Designing a minibinder against a Butyricicoccus DUF4145 domain-containing protein

The target is a DUF4145 domain-containing protein from Butyricicoccus.

Target sequence: MMQELQIFFQSVQLEQYRTELVCCNRFSEQYGLSLSEAQMEQLAVRHIEALRASGRVEFGTGVLEKLVHAFCDSPYLVQENYADTLTKLQELFYHLKTDCMERVSDDELVEAMQLIYNEAVHGDLTGLMDADRDTIYRIVRTGSLCSTLWEQESTGWNDE

Starting binder sequence: SSIRKIFEEFLENMPEMSIEGQISMLLALASQAYFEIQALEEEIREAEASGAPPEEIAELEAELEELEEDFKEAILLLKDVLRRGQ

All structures and effects described here come from computation, and none has been measured in an experiment.

The first mutant changes the binder's Leu27 to Phe and Gln38 to Lys. Leu27, in helix 2, lies against target Phe9, Val12 and Gln16, while Gln38 only grazes target Arg52. The pair is predicted to weaken binding. No reliable bound structure emerges, but the ring may be too bulky for the leucine's site, or the lysine may be repelled by Arg52.

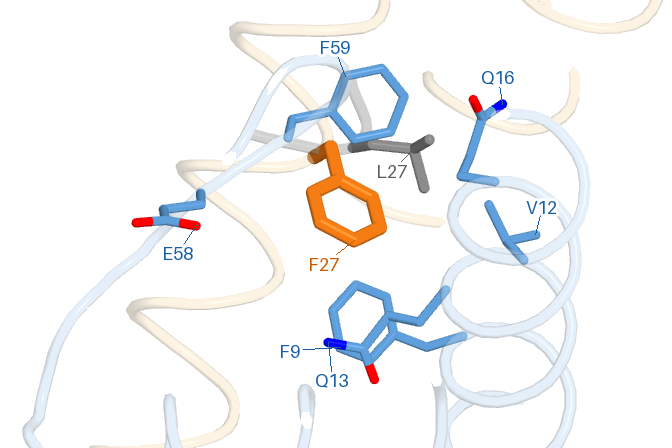
Leu27 to Phe near target Phe9, Val12 and Gln16, with the old side chain gray, the new one orange and target residues blue. Only one of the repeated predictions is pictured each time, with dashes for its possible hydrogen bonds; the text counts only contacts that most of the models share.

The next mutant changes Leu27 to Met, Phe71 to Leu and Leu76 to Met. In binder helix 3, Phe71 covers target Met2, Leu5, Gln6 and Phe9, and Leu76 just reaches target Leu5. Predicted affinity falls sharply, and the binder cannot be placed with confidence. All the new residues are hydrophobic, so shape may be the problem, particularly the loss of the broad ring at position 71.

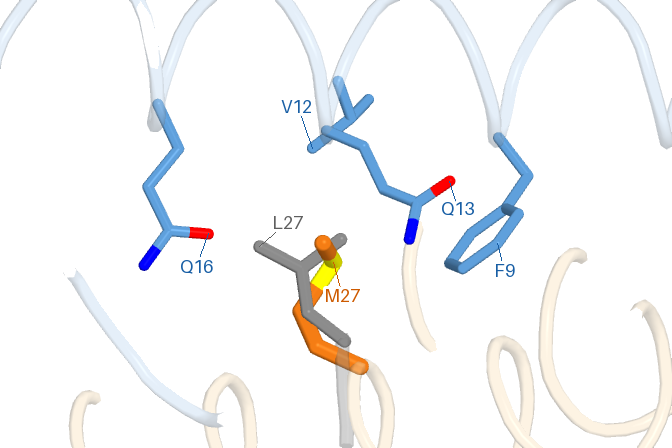
Leu27 to Met beside target Phe9, Val12, Gln13 and Gln16.

Leu27 to Glu is then paired with Leu78 to Phe, at a position that brushes target Phe8 and Val12. This mutant is predicted to bind much more weakly, again without a dependable structure. Burying a carboxylate against target Phe9 and Val12 would be costly, though the larger residue at 78 may also contribute.

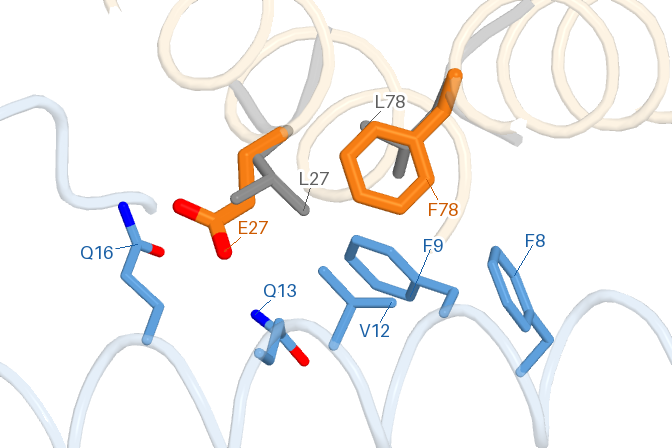
Leu27 to Glu and Leu78 to Phe overlaid on the earlier design's pose, near target Phe8, Phe9 and Val12.

Another mutant changes Met25 to Leu, Ala30 to Glu and Ser31 to Tyr. Met25 skims target Phe59, Ala30 rests on target Phe9 and Ser31 meets target Val57. The changes are predicted to weaken binding greatly, and the binding mode is uncertain. Positions 30 and 31 probably sit too close to the target to take a charge and a large ring.

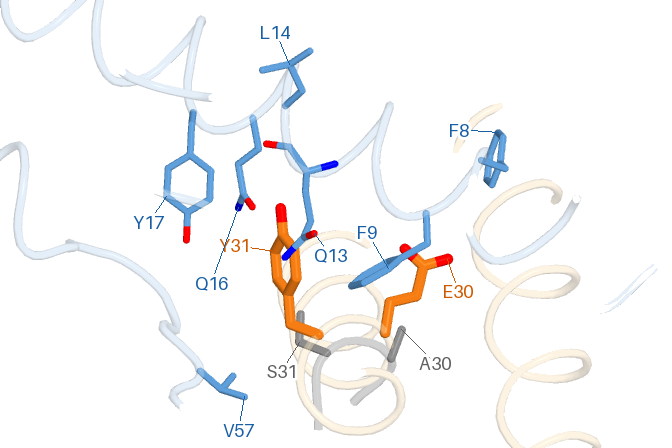
Ser31 to Tyr and Ala30 to Glu overlaid on the earlier design's pose, near target Phe9, Gln13 and Val57.

Ile75 to Val is tested alone. The isoleucine, in helix 3, sits among target Leu5, Phe8 and Phe9. Predicted affinity rises. Valine keeps the same partners, and binder Leu76 now makes proper contact with Leu5. Removing a methyl group may let the helices settle closer while keeping the site hydrophobic. This mutant becomes the running best.

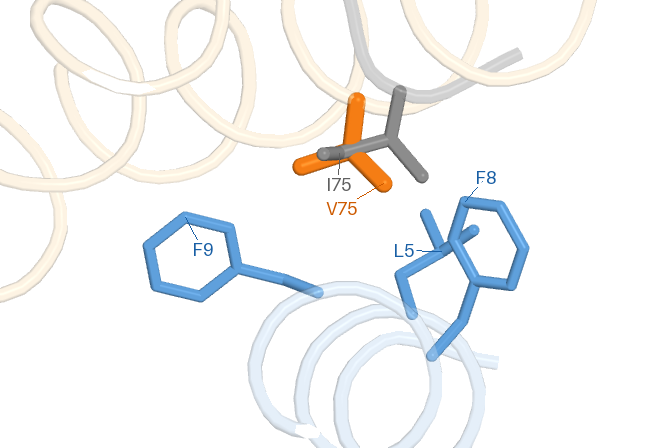
Ile75 to Val among target Leu5, Phe8 and Phe9.

With Val75 in place, Ala28 changes to Tyr, Gln32 to Ile and Phe35 to Asn. These helix 2 residues face a target loop, touching Phe59, Val57 and Gly55 respectively. The mutant is predicted to bind much more tightly. Tyr28 spans Val57 and Phe59, Ile32 lies against Val57, and Asn35 hydrogen bonds to the backbone of target Arg56. The likely benefit is better cover for the loop's hydrophobic side chains plus a polar partner for its backbone, though the shares cannot be separated. All three changes join the running best.

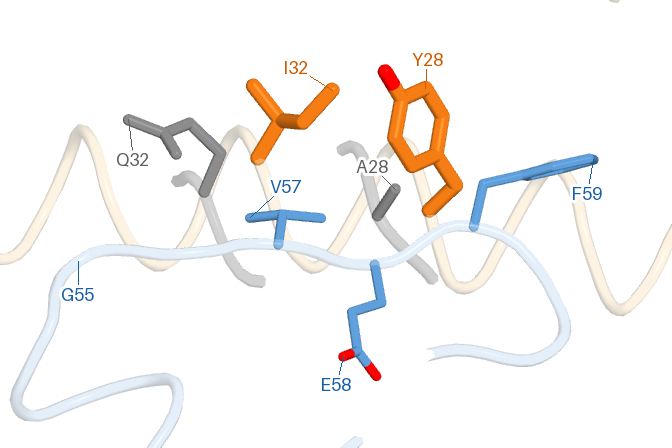
Ala28 to Tyr and Gln32 to Ile along target Gly55, Val57, Glu58 and Phe59.

The following mutant changes Ile23 to Leu and Lys72 to Arg. Ile23 has only a glancing contact with target Gln16, and Lys72 lies along target Met2 and Leu5. Predicted affinity is essentially unchanged. Leu23 makes no lasting target contact, and Arg72 keeps the lysine's partners, as might be expected of another long, basic side chain. Neither change is kept.

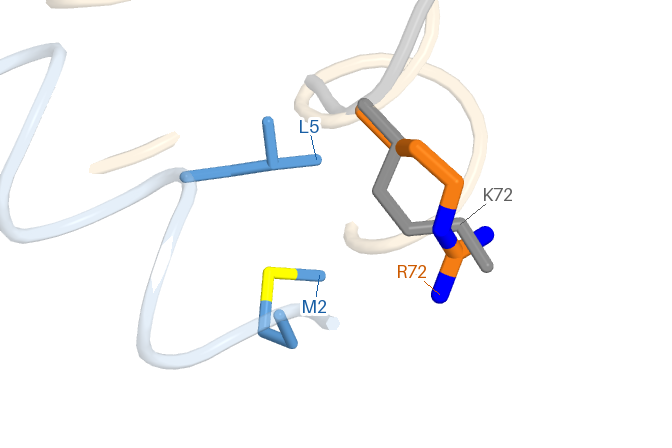
Lys72 to Arg beside target Met2 and Leu5.

Next come Ser24 to Thr, Ala30 to Val and Ser31 to Arg. Ser24 lightly touches target Gln16 and Phe59, and Ala30 rests on target Phe9. In the running best, Ser31 hydrogen bonds to target Gln13 as well as touching Val57. The combination is predicted to weaken binding. Thr24 bonds to Gln16 and meets Phe59, Val30 stays on Phe9, and Arg31 lies against Phe9 and Gln13 without the serine's bond. Elsewhere, binder Leu27 leaves Phe9, Asn35 loses its backbone bond and Lys72 leaves target Met2, which suggests that extra bulk at 30 and 31 shifts the binder.

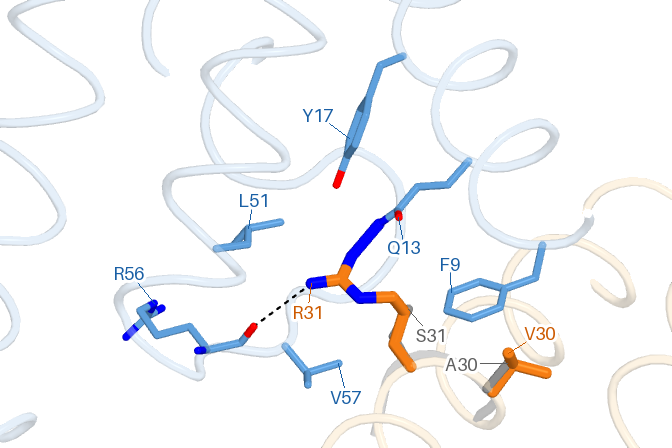
Ser31 to Arg and Ala30 to Val near target Phe9, Gln13 and Val57.

Asn35 to Trp is combined with Lys79 to Leu. Asn35 bonds to the backbone of target Arg56, and Lys79 lies against target Phe8. Predicted affinity falls. Trp35 touches target Gly55 and bonds to its backbone instead, and Leu79 stays on Phe8, but binder Lys72 loses target Met2 and Leu82 loses Phe8. Accommodating the indole may disturb helix 3, although the leucine could equally be responsible.

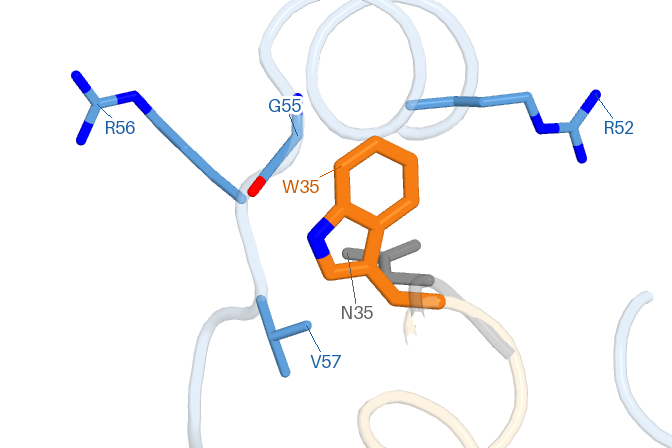
Asn35 to Trp beside target Arg52, Gly55, Arg56 and Val57.

A further mutant changes Asn35 to Phe, Ile37 to Trp and Leu76 to Met. Besides Asn35's backbone bond, this involves Ile37's faint contact with target Met2 and Leu76's contact with target Leu5. The mutant is predicted to bind about as well as the running best and is not adopted. Phe35 rests on target Gly55 and Val57, Trp37 reaches target Met2 and Gln6, and Met76 stays on Leu5, while binder Glu68 and Lys72 both lose Met2. New aromatic packing seems to offset the losses, so the Asn35 bond appears replaceable.

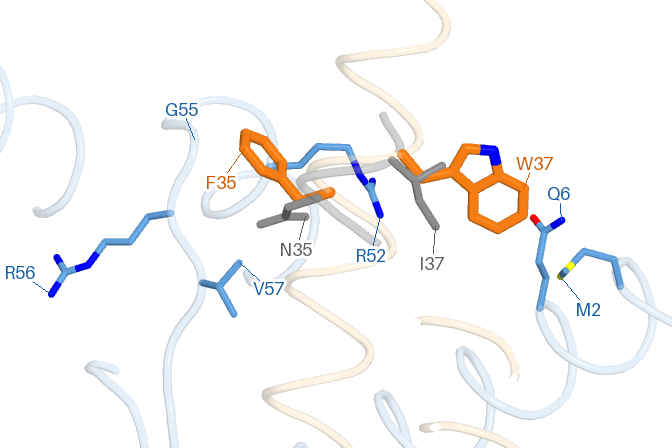
Asn35 to Phe and Ile37 to Trp near target Met2, Gln6, Gly55 and Val57.

The next changes are Leu27 to Tyr, Tyr28 to Phe and Ser31 to Tyr. Leu27 meets target Phe9, Val12 and Gln16, Tyr28 covers target Val57 and Phe59, and Ser31 bonds to target Gln13 beside Val57. This mutant is predicted to bind more weakly. Tyr27 stretches from Phe9, Val12 and Gln13 across to Val57, Glu58 and Phe59, and Tyr31 touches Phe9 and Val57. However, Phe28 loses Phe59, binder Ile32 loses Val57, and the hydrogen bonds from positions 31 and 35 disappear. The added rings probably gain their contacts by displacing better-fitting neighbors.

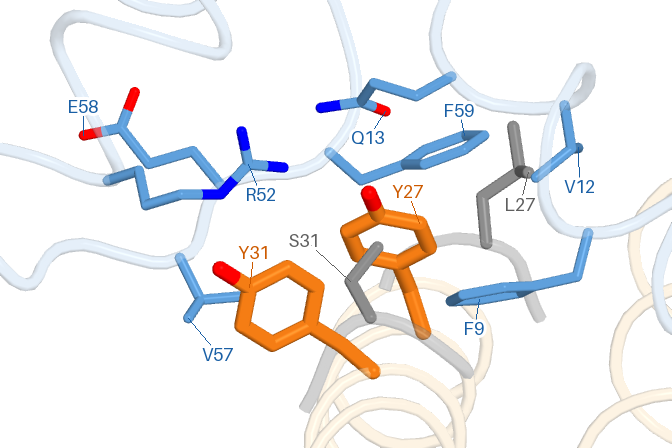
Leu27 to Tyr and Ser31 to Tyr near target Phe9, Val12, Gln13, Val57 and Phe59.

Tyr28 to Pro and Ser31 to Ile again alter the residues that share target Val57 and touch Phe59 and Gln13, respectively. Predicted affinity falls steeply. Pro28 retains only Phe59, and Ile31 lies against target Phe9, Gln13 and Val57 with no hydrogen bond. Binder Asn35 loses its bond too, and Phe71 slips off target Leu5. Proline removes the aromatic cover and may distort helix 2, while isoleucine may crowd the serine's site.

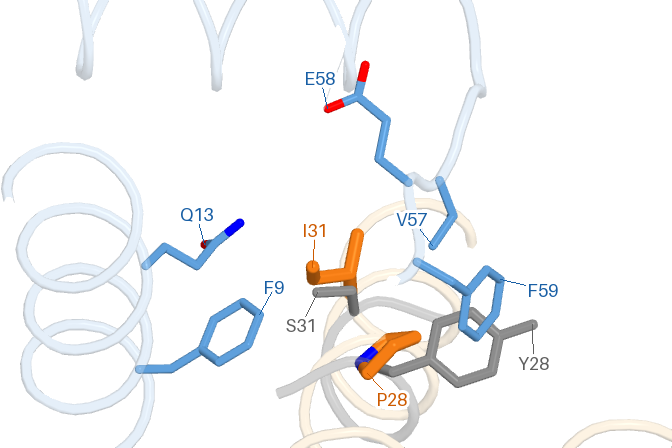
Ser31 to Ile and Tyr28 to Pro near target Phe9, Gln13, Val57 and Phe59.

Ile23 to Lys and Ser24 to Glu alter the edge of the interface, where both old residues graze target Gln16 and Ser24 also grazes target Phe59. The pair is predicted to strengthen binding. Lys23 hydrogen bonds to Gln16, while Glu24 lies along Phe59 and bonds to the backbone of target Gly60. Binder Ser31 also gains contact with target Phe9. Long polar side chains can probably reach partners here while keeping their charges near water. Both changes are carried into the running best.

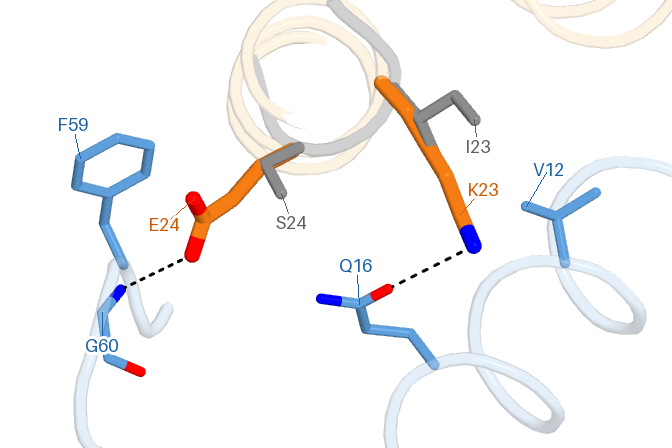
Ser24 to Glu and Ile23 to Lys near target Gln16, Phe59 and Gly60.

On this background, Lys72 changes to Arg, Val75 to Phe and Leu82 to Phe. Lys72 touches target Met2 and Leu5, Val75 touches target Leu5, Phe8 and Phe9, and Leu82 touches target Phe8 and Val12. The mutant is predicted to bind far more weakly. Arg72 keeps only Met2 and Phe82 only Val12, while Phe75 leaves Phe8 and extends toward target Met2 and Gln6. Binder Leu27 and Leu78 both lose Val12. Arg72 was tolerated earlier and trimming position 75 helped, so the rings probably wedge the helices apart.

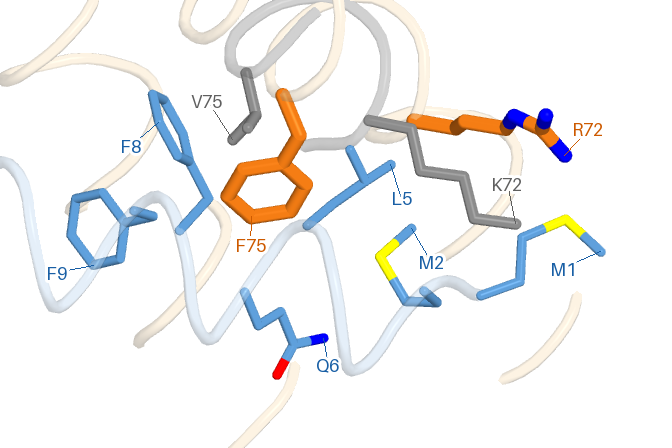
Val75 to Phe and Lys72 to Arg near target Met2, Leu5, Gln6, Phe8 and Phe9.

Another mutant changes Glu24 to Ser, Leu27 to Val and Tyr28 to Ser. Glu24 engages target Phe59 and Gly60, Leu27 meets target Phe9, Val12, Gln13 and Gln16, and Tyr28 covers target Val57 and Phe59. Together they are predicted to weaken binding severely. Ser24 hardly reaches the loop, Val27 keeps only Phe9 and Ser28 only Phe59. Binder Ser31 and Tyr34 also lose Phe9, and the Asn35 bond breaks. The shorter side chains apparently leave the space between the target's helix and loop underfilled.

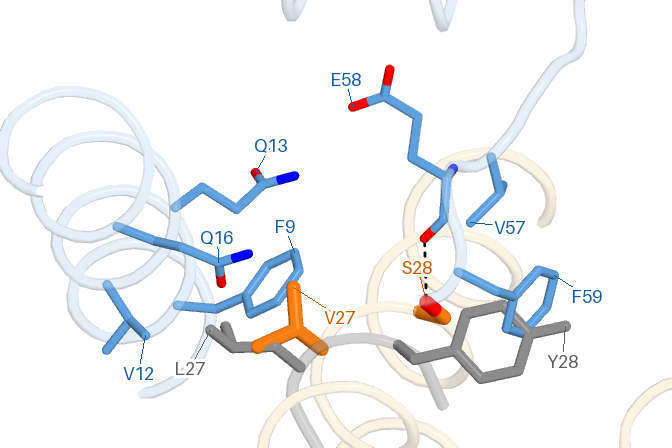
Leu27 to Val and Tyr28 to Ser near target Phe9, Val12, Val57 and Phe59.

Glu24 to Tyr is paired with Phe71 to Glu. Glu24 touches target Phe59 and bonds to the Gly60 backbone, and Phe71 covers target Met2, Leu5, Gln6 and Phe9. Predicted affinity falls a long way, and no trustworthy complex is obtained. A charge on the largely hydrophobic patch under position 71 is a plausible cause, perhaps compounded by removing the carboxylate at 24.

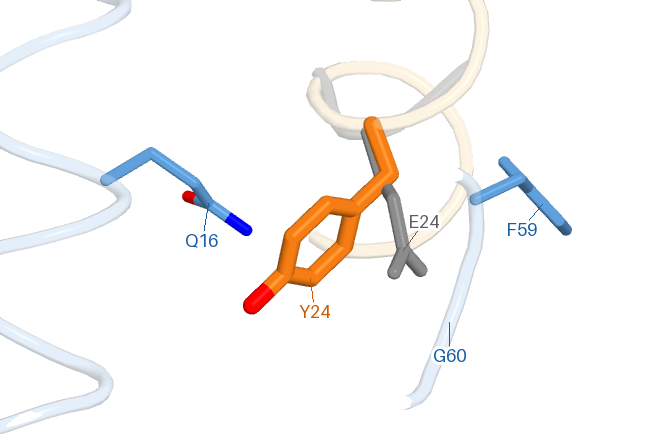
Glu24 to Tyr overlaid on the earlier design's pose, near target Gln16, Phe59 and Gly60.

Asn35 to Val, Phe71 to Tyr and Leu78 to Asn are then made together. Asn35 bonds to the target Arg56 backbone, Phe71 covers the patch around target Leu5 and Phe9, and Leu78 now rests on target Val12. This mutant is predicted to bind much more weakly, with its placement unresolved. Valine cannot make the side-chain bond, and the other changes bring polar groups to hydrophobic surfaces, so any of them could contribute.

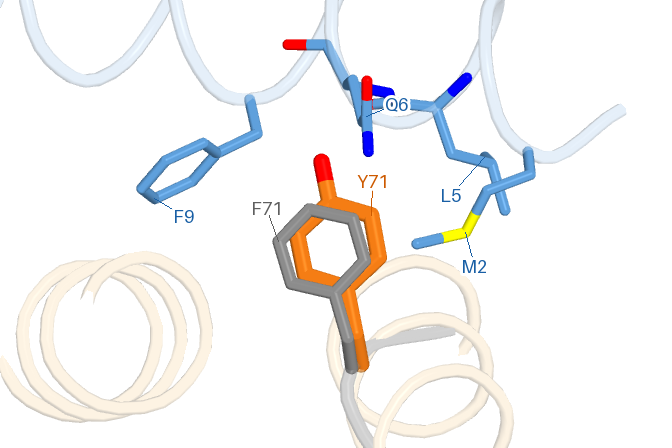
Phe71 to Tyr overlaid on the earlier design's pose, near target Met2, Leu5, Gln6 and Phe9.

The best design overall carries Ile23 to Lys, Ser24 to Glu, Ala28 to Tyr, Gln32 to Ile, Phe35 to Asn and Ile75 to Val. It is predicted to bind much more tightly than the starting binder, and its interface is modelled with confidence.

Final binder sequence: SSIRKIFEEFLENMPEMSIEGQKEMLLYLASIAYNEIQALEEEIREAEASGAPPEEIAELEAELEELEEDFKEAVLLLKDVLRRGQ

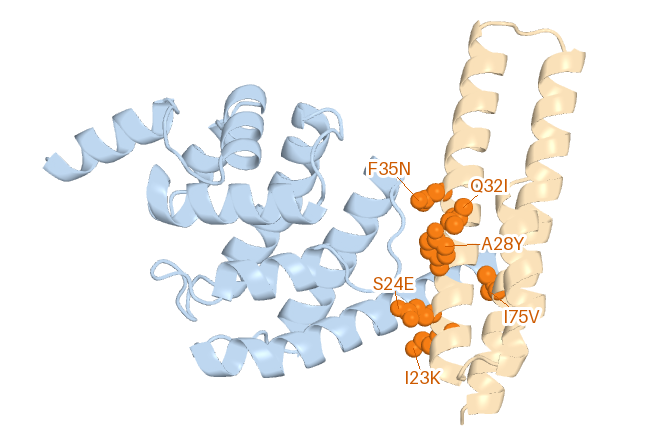
The whole final complex, with the target pale blue, the binder pale orange and side chains that differ from the start as orange spheres.

Against the target helix bearing Met2, Leu5, Phe8, Phe9 and Val12, the predictions favor hydrophobic binder residues of well-matched size: Leu27, Phe71, a compact Val75, and leucines at 78 and 82. They favor small residues at 30 and 31, where serine can bond to target Gln13. Binder Tyr34, never varied, adds contact with target Gln6, Phe9 and Arg52 and a hydrogen bond to Gln10.

At the target loop, the predictions favor Tyr28 and Ile32 over Val57 and Phe59, with Asn35 bonding to the Arg56 backbone, although Phe35 accompanied by Trp37 and Met76 does about as well. At the edge they favor long polar residues, with Lys23 reaching target Gln16 and Glu24 the Gly60 backbone.

The predictions disfavor charges facing the hydrophobic patch, added bulk at 30, 31 or 75, a small residue or proline at 28, and every replacement tried for Leu27 or Phe71. Most changes were made in groups, so these preferences are inferences, and only the predicted benefit of Val75 over isoleucine is isolated.